# Substitutions in a minibinder against a bacterial cupin domain

A threonine set between two glycines marks the target loop at the centre of this site. The target is a bacterial cupin domain-containing protein, and the binder is a helical minibinder of 76 residues. Nothing here is measured in the laboratory: all structures and all effects on binding are computed.

Target sequence: METLVLITATADPTAPGSSAPTADEERPAGALGSWLPEPGTRTGRFEGASYGSAVSCFVVDALPGTGPGLHEHPYSETFVVQAGRARFEVDGLRIDGLPGDVVVVAPETPHRFTALGAAALQMVCIHAAARMETTWLDGS

Starting binder sequence: MSKKLTVESLREDFAELGEDSEDKGYSMSESKKLVAKWLEEQRKKVEGEKDEELKPALLEALEEIKDNFEFMMGFQ

Folding the sequences together gives this model.
């Protein structure tokens, strides 16, 4: 069992993540998408089950005007806003998240968000489970 | 006077469309239709752009907006 797992911010699955001693490697910030398997995608996805982690996350980089539809999870979700502005709708309540804010959504609570303003939304969405589980909800 | 198209103006226009859609409570289906129409309208404007260096950047910006919107709509 490995004591440490490094998942690099690059999209290259063959990049050295070796256990051999090496010089320091410079790494881009994960929020800008090297978790992604394809060039051109902006938001990264990490499911902890494959890596021995009890949590999963999205590292969001969303252009203003974008956001997911209404949904819920059987576990809590914690949002850490790092840049931009998010309008959350949580169980019908609308609130804005600004850089530095933390928003917690309880299990089985309908929610969504929209990136607002002029700057891209950069936000970490932490799922309290090793595998992501999402129920998409119909609008009426 | 005509408004100059820029990458920034395209992003600002799209951001405004998204905010208006959110304020009006549009469904996901309605939002997809509005975005598709907006993209078509902007593509026509960009095709009329005479600045040969600017046009590729505008087309790339539109494609990035489309891809990000579609990704976020399927975001889990």
């Amino acid at each position: 069992m490995e004591t440490l797992v490094l998942i690099t911010a690059t999209a290259d699955p063959t990049a050295p993540g070796s256990s051999a001693p090496t010089a320091d490697e410079e790494r881009p910030a994960g929020a800008l998408g090297s978790w992604l398997p394809e060039p051109g995608t902006r938001t990264g996805r990490f499911e902890g089950a494959s890596y021995g982690s009890a949590v999963s996350c999205f590292v969001v980089d969303a252009l203003p005007g974008t956001g997911p539809g209404l949904h819920e999870h059987p576990y809590s979700e914690t949002f850490v806003v790092q840049a931009g502005r998010a309008r959350f709708e949580v169980d019908g309540l609308r609130i804005d998240g600004l850089p530095g804010d933390v928003v917690v959504v309880a299990p089985e609570t309908p929610h969504r968000f929209t990136a607002l303003g002029a700057a891209a939304l950069q936000m970490v969405c932490i799922h309290a489970a090793a595998r992501m589980e999402t129920t998409w909800l119909d609008g009426s | 006077m005509s408004k100059k198209l820029t990458v920034e103006s395209l992003r600002e226009d799209f951001a405004e469309l998204g905010e208006d859609s959110e304020d009006k409570g549009y469904s996901m289906s309605e939002s997809k239709k509005l975005v598709a129409k907006w993209l078509e309208e902007q593509r026509k404007k960009v095709e009329g752009e005479k600045d040969e260096e600017l046009k590729p950047a505008l087309l790339e910006a539109l494609e990035e907006i489309k891809d990000n919107f579609e990704f976020m709509m399927g975001f889990q």

The threonine is target Thr66, in a loop running from Leu63 to Gly69. Binder helices 1 and 3 both meet this loop, and helix 3 also reaches target Arg42 and the neighbouring strands. Each trial makes one substitution in the parent sequence, the best design up to that point.

## Helix 3 and the target's Arg42 and Leu63

In trial 1, binder Pro56 changes to Ala, and the modelled interface improves. Neither residue makes a lasting contact with the target, so the contacts do not explain the gain, although alanine generally suits a helix better than proline. Ala56 enters the parent sequence.

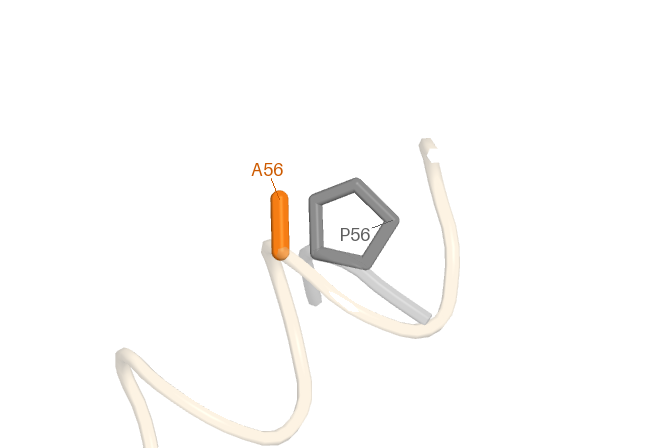
Pro56 to Ala, with no target residue near enough to draw; close-ups show the old side chain in gray, the new in orange and target residues in blue. Each close-up shows one of several predicted models, with close polar atoms joined by dashes; the description keeps to bonds found in a majority of the models.

Trial 2, Glu64 to Tyr, is predicted to weaken binding greatly. The glutamate forms a salt bridge with target Arg42 and rests against target Leu63, whereas the variant cannot be placed reliably. Loss of the negative charge beside the arginine is a likely cause, and Glu64 stays.

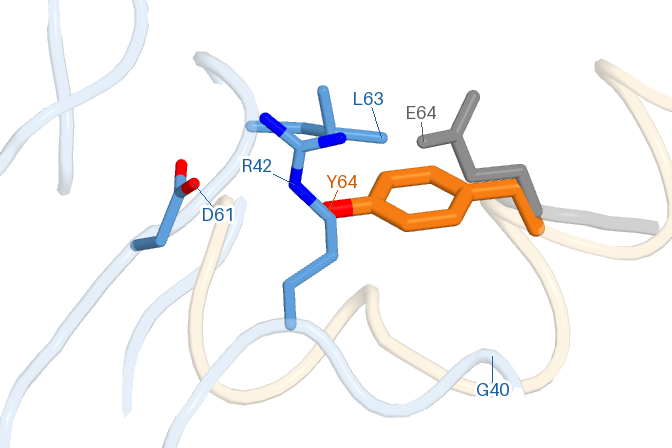
Glu64 to Tyr, with target Arg42, Asp61 and Leu63.

With Asn68 to Leu in trial 3, the modelled interaction gets weaker. The asparagine lies against target Arg42 and Leu63 and hydrogen-bonds to the Leu63 backbone and to Thr66. Leucine is bulkier and nonpolar, which may suit this polar spot poorly, but its binding position is too uncertain to tell. It is not kept.

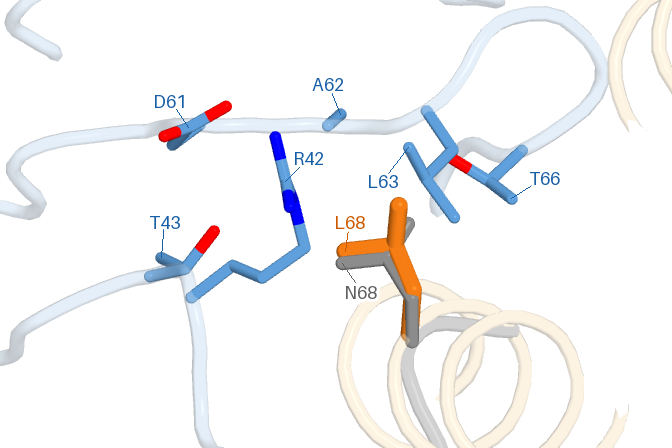
Asn68 to Leu, with target Arg42, Leu63 and Thr66.

## Helix 1 against the central loop

Trial 4 takes Ala15 to Met, and the modelled interface deteriorates sharply. The alanine's methyl group sits against target Pro64, and with methionine no dependable complex emerges. The helix probably passes too close to the loop to admit a long side chain, and the parent sequence keeps Ala15.

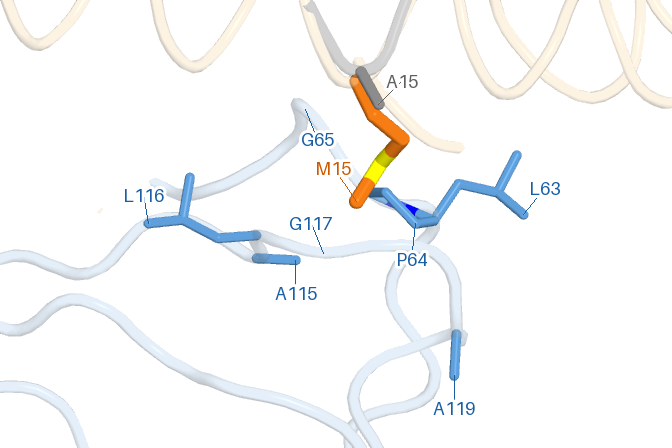
Ala15 to Met, with target Pro64, Gly65 and Leu116.

Phe14 to Ser, in trial 5, also makes the modelled interaction much weaker. The phenyl ring covers target Gly65 and Thr66, where glycine's lack of a side chain leaves the backbone open to a flat partner. Serine presumably cannot replace that surface, and the variant finds no well-defined position. Phe14 remains.

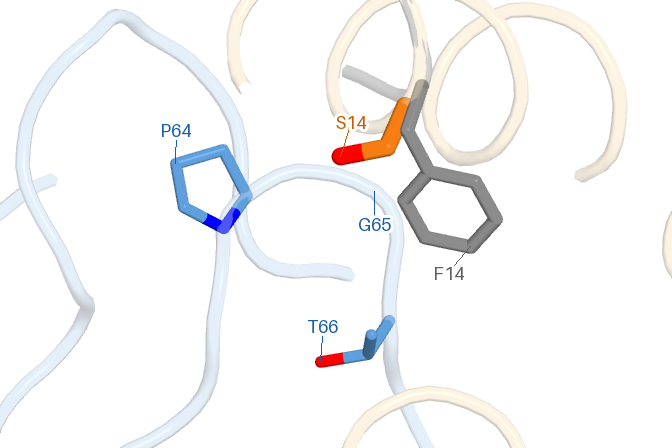
Phe14 to Ser, with target Pro64, Gly65 and Thr66.

## Helix 3 and the C-terminal tail

Trial 6 changes Asn68 to Ser and leaves the modelled interface essentially unchanged. Serine still touches target Leu63 but gives up the asparagine's hydrogen bonds and its contact with target Arg42; binder Ile65 also loses touch with Leu63. Those hydrogen bonds therefore seem dispensable when the replacement is small and polar. The parent sequence retains Asn68.

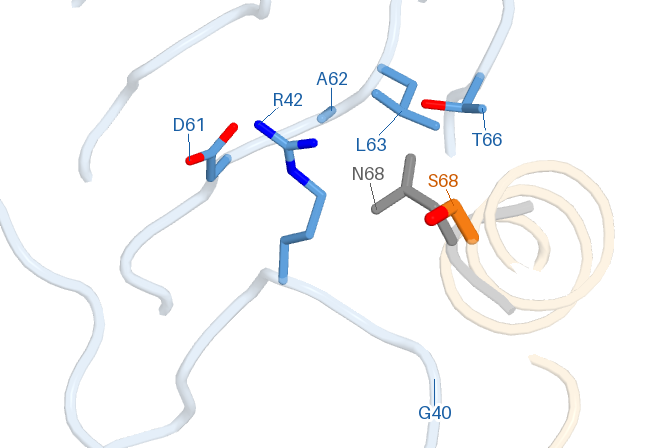
Asn68 to Ser, with target Arg42, Leu63 and Thr66.

Phe75 to Ala, in trial 7, is predicted to strengthen binding. In the parent sequence the ring lies against target Phe58. Alanine preserves that contact, and binder Gln76 now reaches Phe58 as well, suggesting that a smaller side chain lets the tail settle against the strand. Ala75 is carried forward.

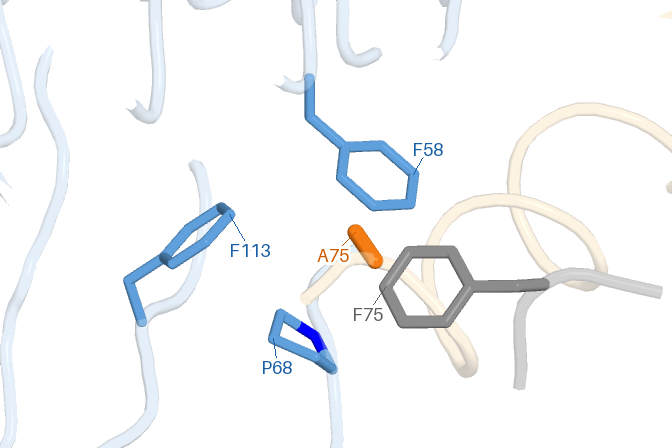
Phe75 to Ala, with target Phe58, Pro68 and Phe113.

In trial 8, Glu64 becomes Leu, and the modelled interface deteriorates severely. Leucine cannot form the salt bridge to target Arg42, and the binder's placement becomes uncertain. With aromatic and aliphatic replacements faring alike, the charge appears to be what matters. Glu64 is retained.

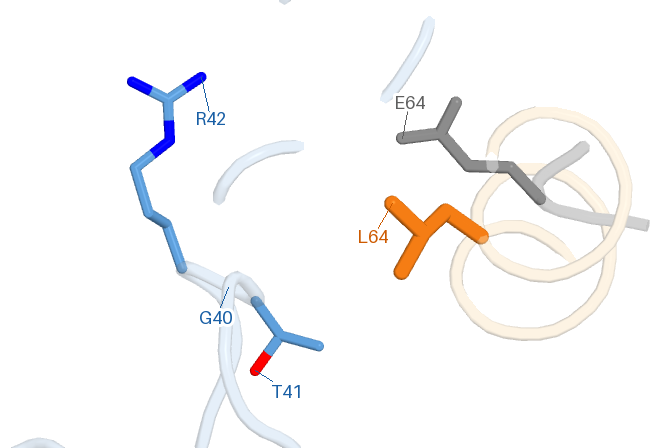
Glu64 to Leu, with target Gly40, Thr41 and Arg42.

## Helix 1 along the loop and adjacent strand

Trial 9, Phe14 to Asp, makes the modelled interaction far weaker. A short, charged side chain replaces the ring over target Gly65 and Thr66, and no credible arrangement is found. As with serine, the lost nonpolar surface may be responsible, perhaps compounded by a carboxylate facing an uncharged patch. The substitution is dropped.

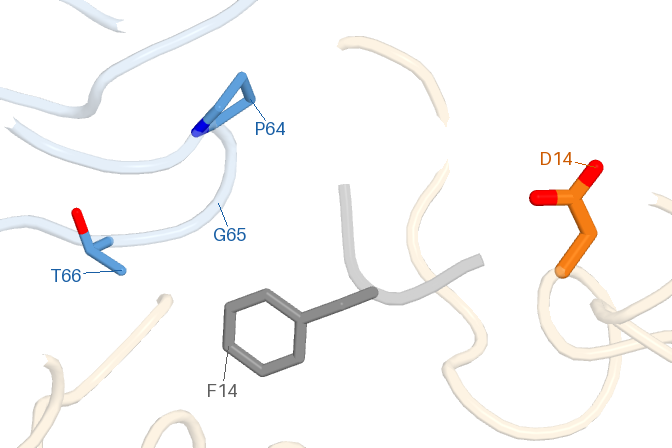
Phe14 to Asp, with target Pro64, Gly65 and Thr66.

When Gly18 changes to Tyr in trial 10, the modelled interface deteriorates. Glycine only grazes target Gly65, while tyrosine lies against Gly65, Thr114 and Leu116 and hydrogen-bonds to Thr114. The binder shifts, however. Its Phe14 leaves target Gly65 and Thr66 for Pro64, and its Glu22 loses a salt bridge to target Arg94.

Binder Ala15 now meets target Gly117, and binder Glu19 pairs with target Arg85, but the new contacts apparently do not repay the displacement. Gly18 stays.

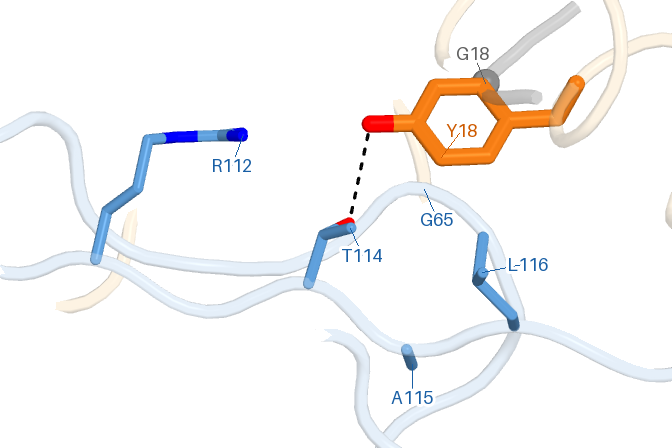
Gly18 to Tyr, with target Gly65, Thr114 and Leu116.

Phe14 to Thr, in trial 11, is predicted to weaken binding. Threonine merely brushes target Leu63 and Pro64 and no longer covers Gly65 and Thr66. Binder Met28 also loses a backbone hydrogen bond to target Asp138, and binder Asn68 parts from target Arg42. The ring, which is kept, may thus help seat the whole binder.

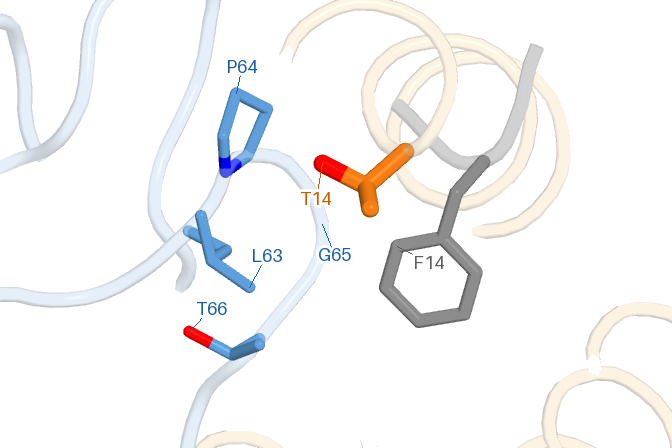
Phe14 to Thr, with target Leu63, Pro64, Gly65 and Thr66.

## Both flanks of the central loop

Trial 12 lengthens Asn68 to Gln, and the modelled interaction gets weaker. Glutamine touches target Arg42, Leu63 and Thr66, and binder Phe71 gains a contact with target Thr41, but the hydrogen bond to the Leu63 backbone disappears. Since serine loses that bond at no evident cost, size is the likelier problem, as it may be for leucine. Asn68 remains.

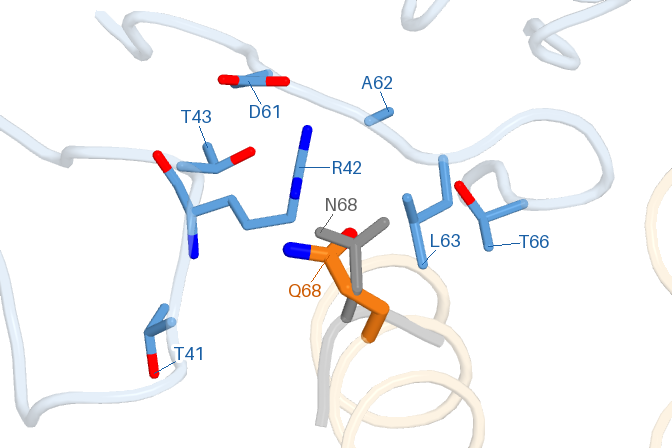
Asn68 to Gln, with target Arg42, Leu63 and Thr66.

With Ile65 to Val in trial 13, the modelled interface deteriorates. Isoleucine rests on target Leu63, whereas the valine variant has no trustworthy placement. The shorter side chain may reach less well, though this contact also lapses in trial 6 without a penalty, so the explanation is tentative. Ile65 is kept.

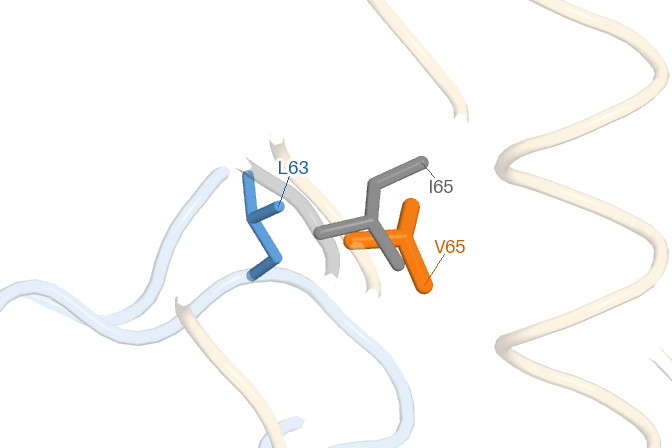
Ile65 to Val, with target Leu63.

Ala15 to Gly, in trial 14, is predicted to weaken binding. Without the methyl group, packing against target Pro64 fades to a faint touch on Pro64 and Gly65, and glycine may also loosen the helix. Taken with methionine, this suggests a space about the size of alanine, which stays.

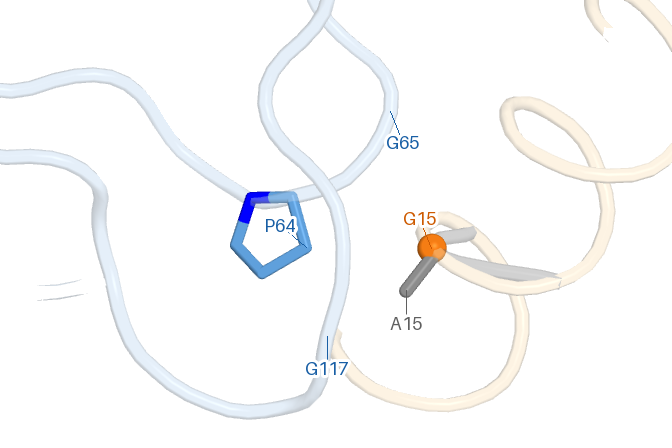
Ala15 to Gly, with target Pro64, Gly65 and Gly117.

In trial 15, Met72 changes to Arg, and the modelled interaction gets very much weaker. Methionine fills a largely nonpolar hollow lined by target Thr43, Val60, Ala62, Thr66, Gly67 and Phe113. The arginine variant yields no reliable complex, plausibly because burying a charge there is costly. Met72 is retained.

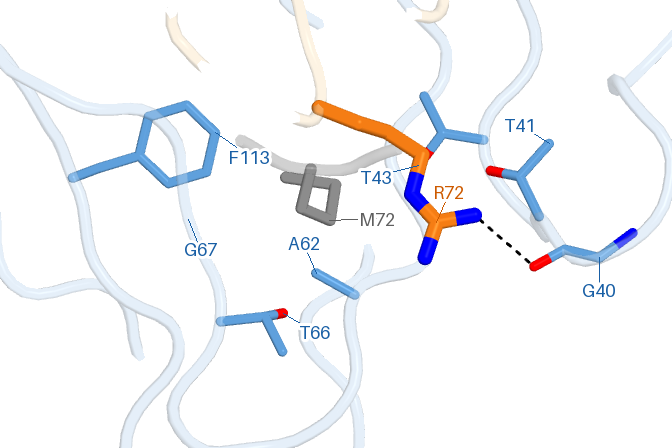
Met72 to Arg, with target Thr43, Ala62, Thr66, Gly67 and Phe113.

## The charged strands and the far end of the loop

Trial 16 takes Glu22 to Ser, and the modelled interface improves. The salt bridge to target Arg94 goes, while a backbone hydrogen bond to that residue persists. In the starting design the glutamate also lies near target Glu89, so relief of like-charge repulsion is one possible reason. Ser22 joins the parent sequence.

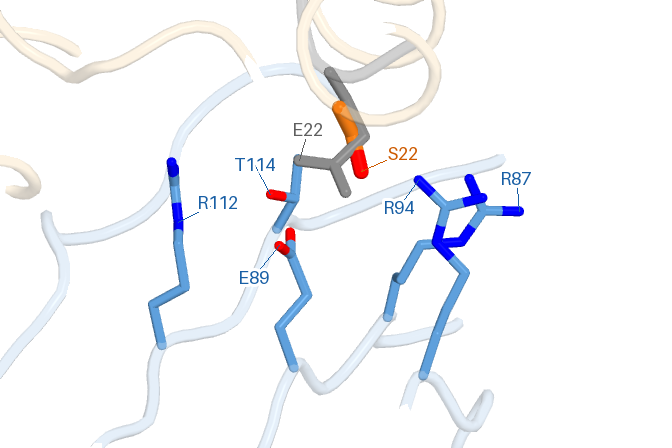
Glu22 to Ser, with target Arg87, Glu89, Arg94 and Thr114.

Met73 to Ala, in trial 17, is predicted to strengthen binding greatly. Methionine only skims target Gly67, Pro68, Gly69 and Trp136, whereas the alanine's backbone hydrogen-bonds to that of Gly69. Binder Tyr26 gains a backbone hydrogen bond to target Arg112, and binder Met72 gains contact with target Thr43. Removing a loosely engaged side chain probably allows a closer approach, and Ala73 is kept.

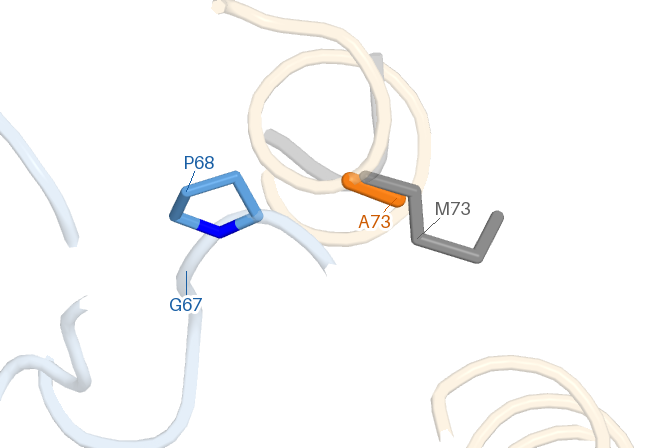
Met73 to Ala, with target Gly67 and Pro68.

## The interface as a whole

The best design overall combines Glu22 to Ser, Pro56 to Ala, Met73 to Ala and Phe75 to Ala. Its interface is modelled with confidence and is greatly improved over the start.

Final binder sequence: MSKKLTVESLREDFAELGEDSSDKGYSMSESKKLVAKWLEEQRKKVEGEKDEELKAALLEALEEIKDNFEFMAGAQ

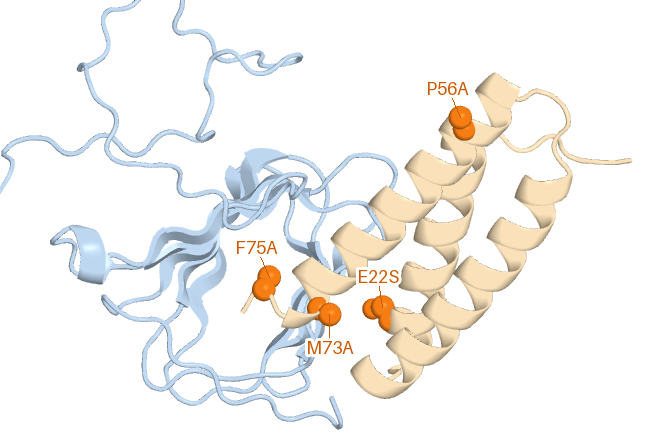
The final complex, with the target in pale blue, the binder in pale orange and side chains that differ from the start as orange spheres.

The predictions favor a binder that holds the target's central loop from both sides. On helix 1, this means an aromatic ring at position 14 over target Gly65 and Thr66, and alanine at 15 against target Pro64. On helix 3, it means an acidic residue at 64 for target Arg42, isoleucine rather than valine at 65, a small polar side chain at 68 beside target Leu63, and an uncharged, nonpolar methionine at 72 in the hollow by target Phe113.

Around these anchors, the predictions favor small residues: serine at binder position 22, alanine at 73 and 75, and alanine in place of proline at 56, away from the interface. They disfavor added bulk at 15, 18 or 68, a small polar residue at 14, loss of the charge at 64 and a positive charge at 72.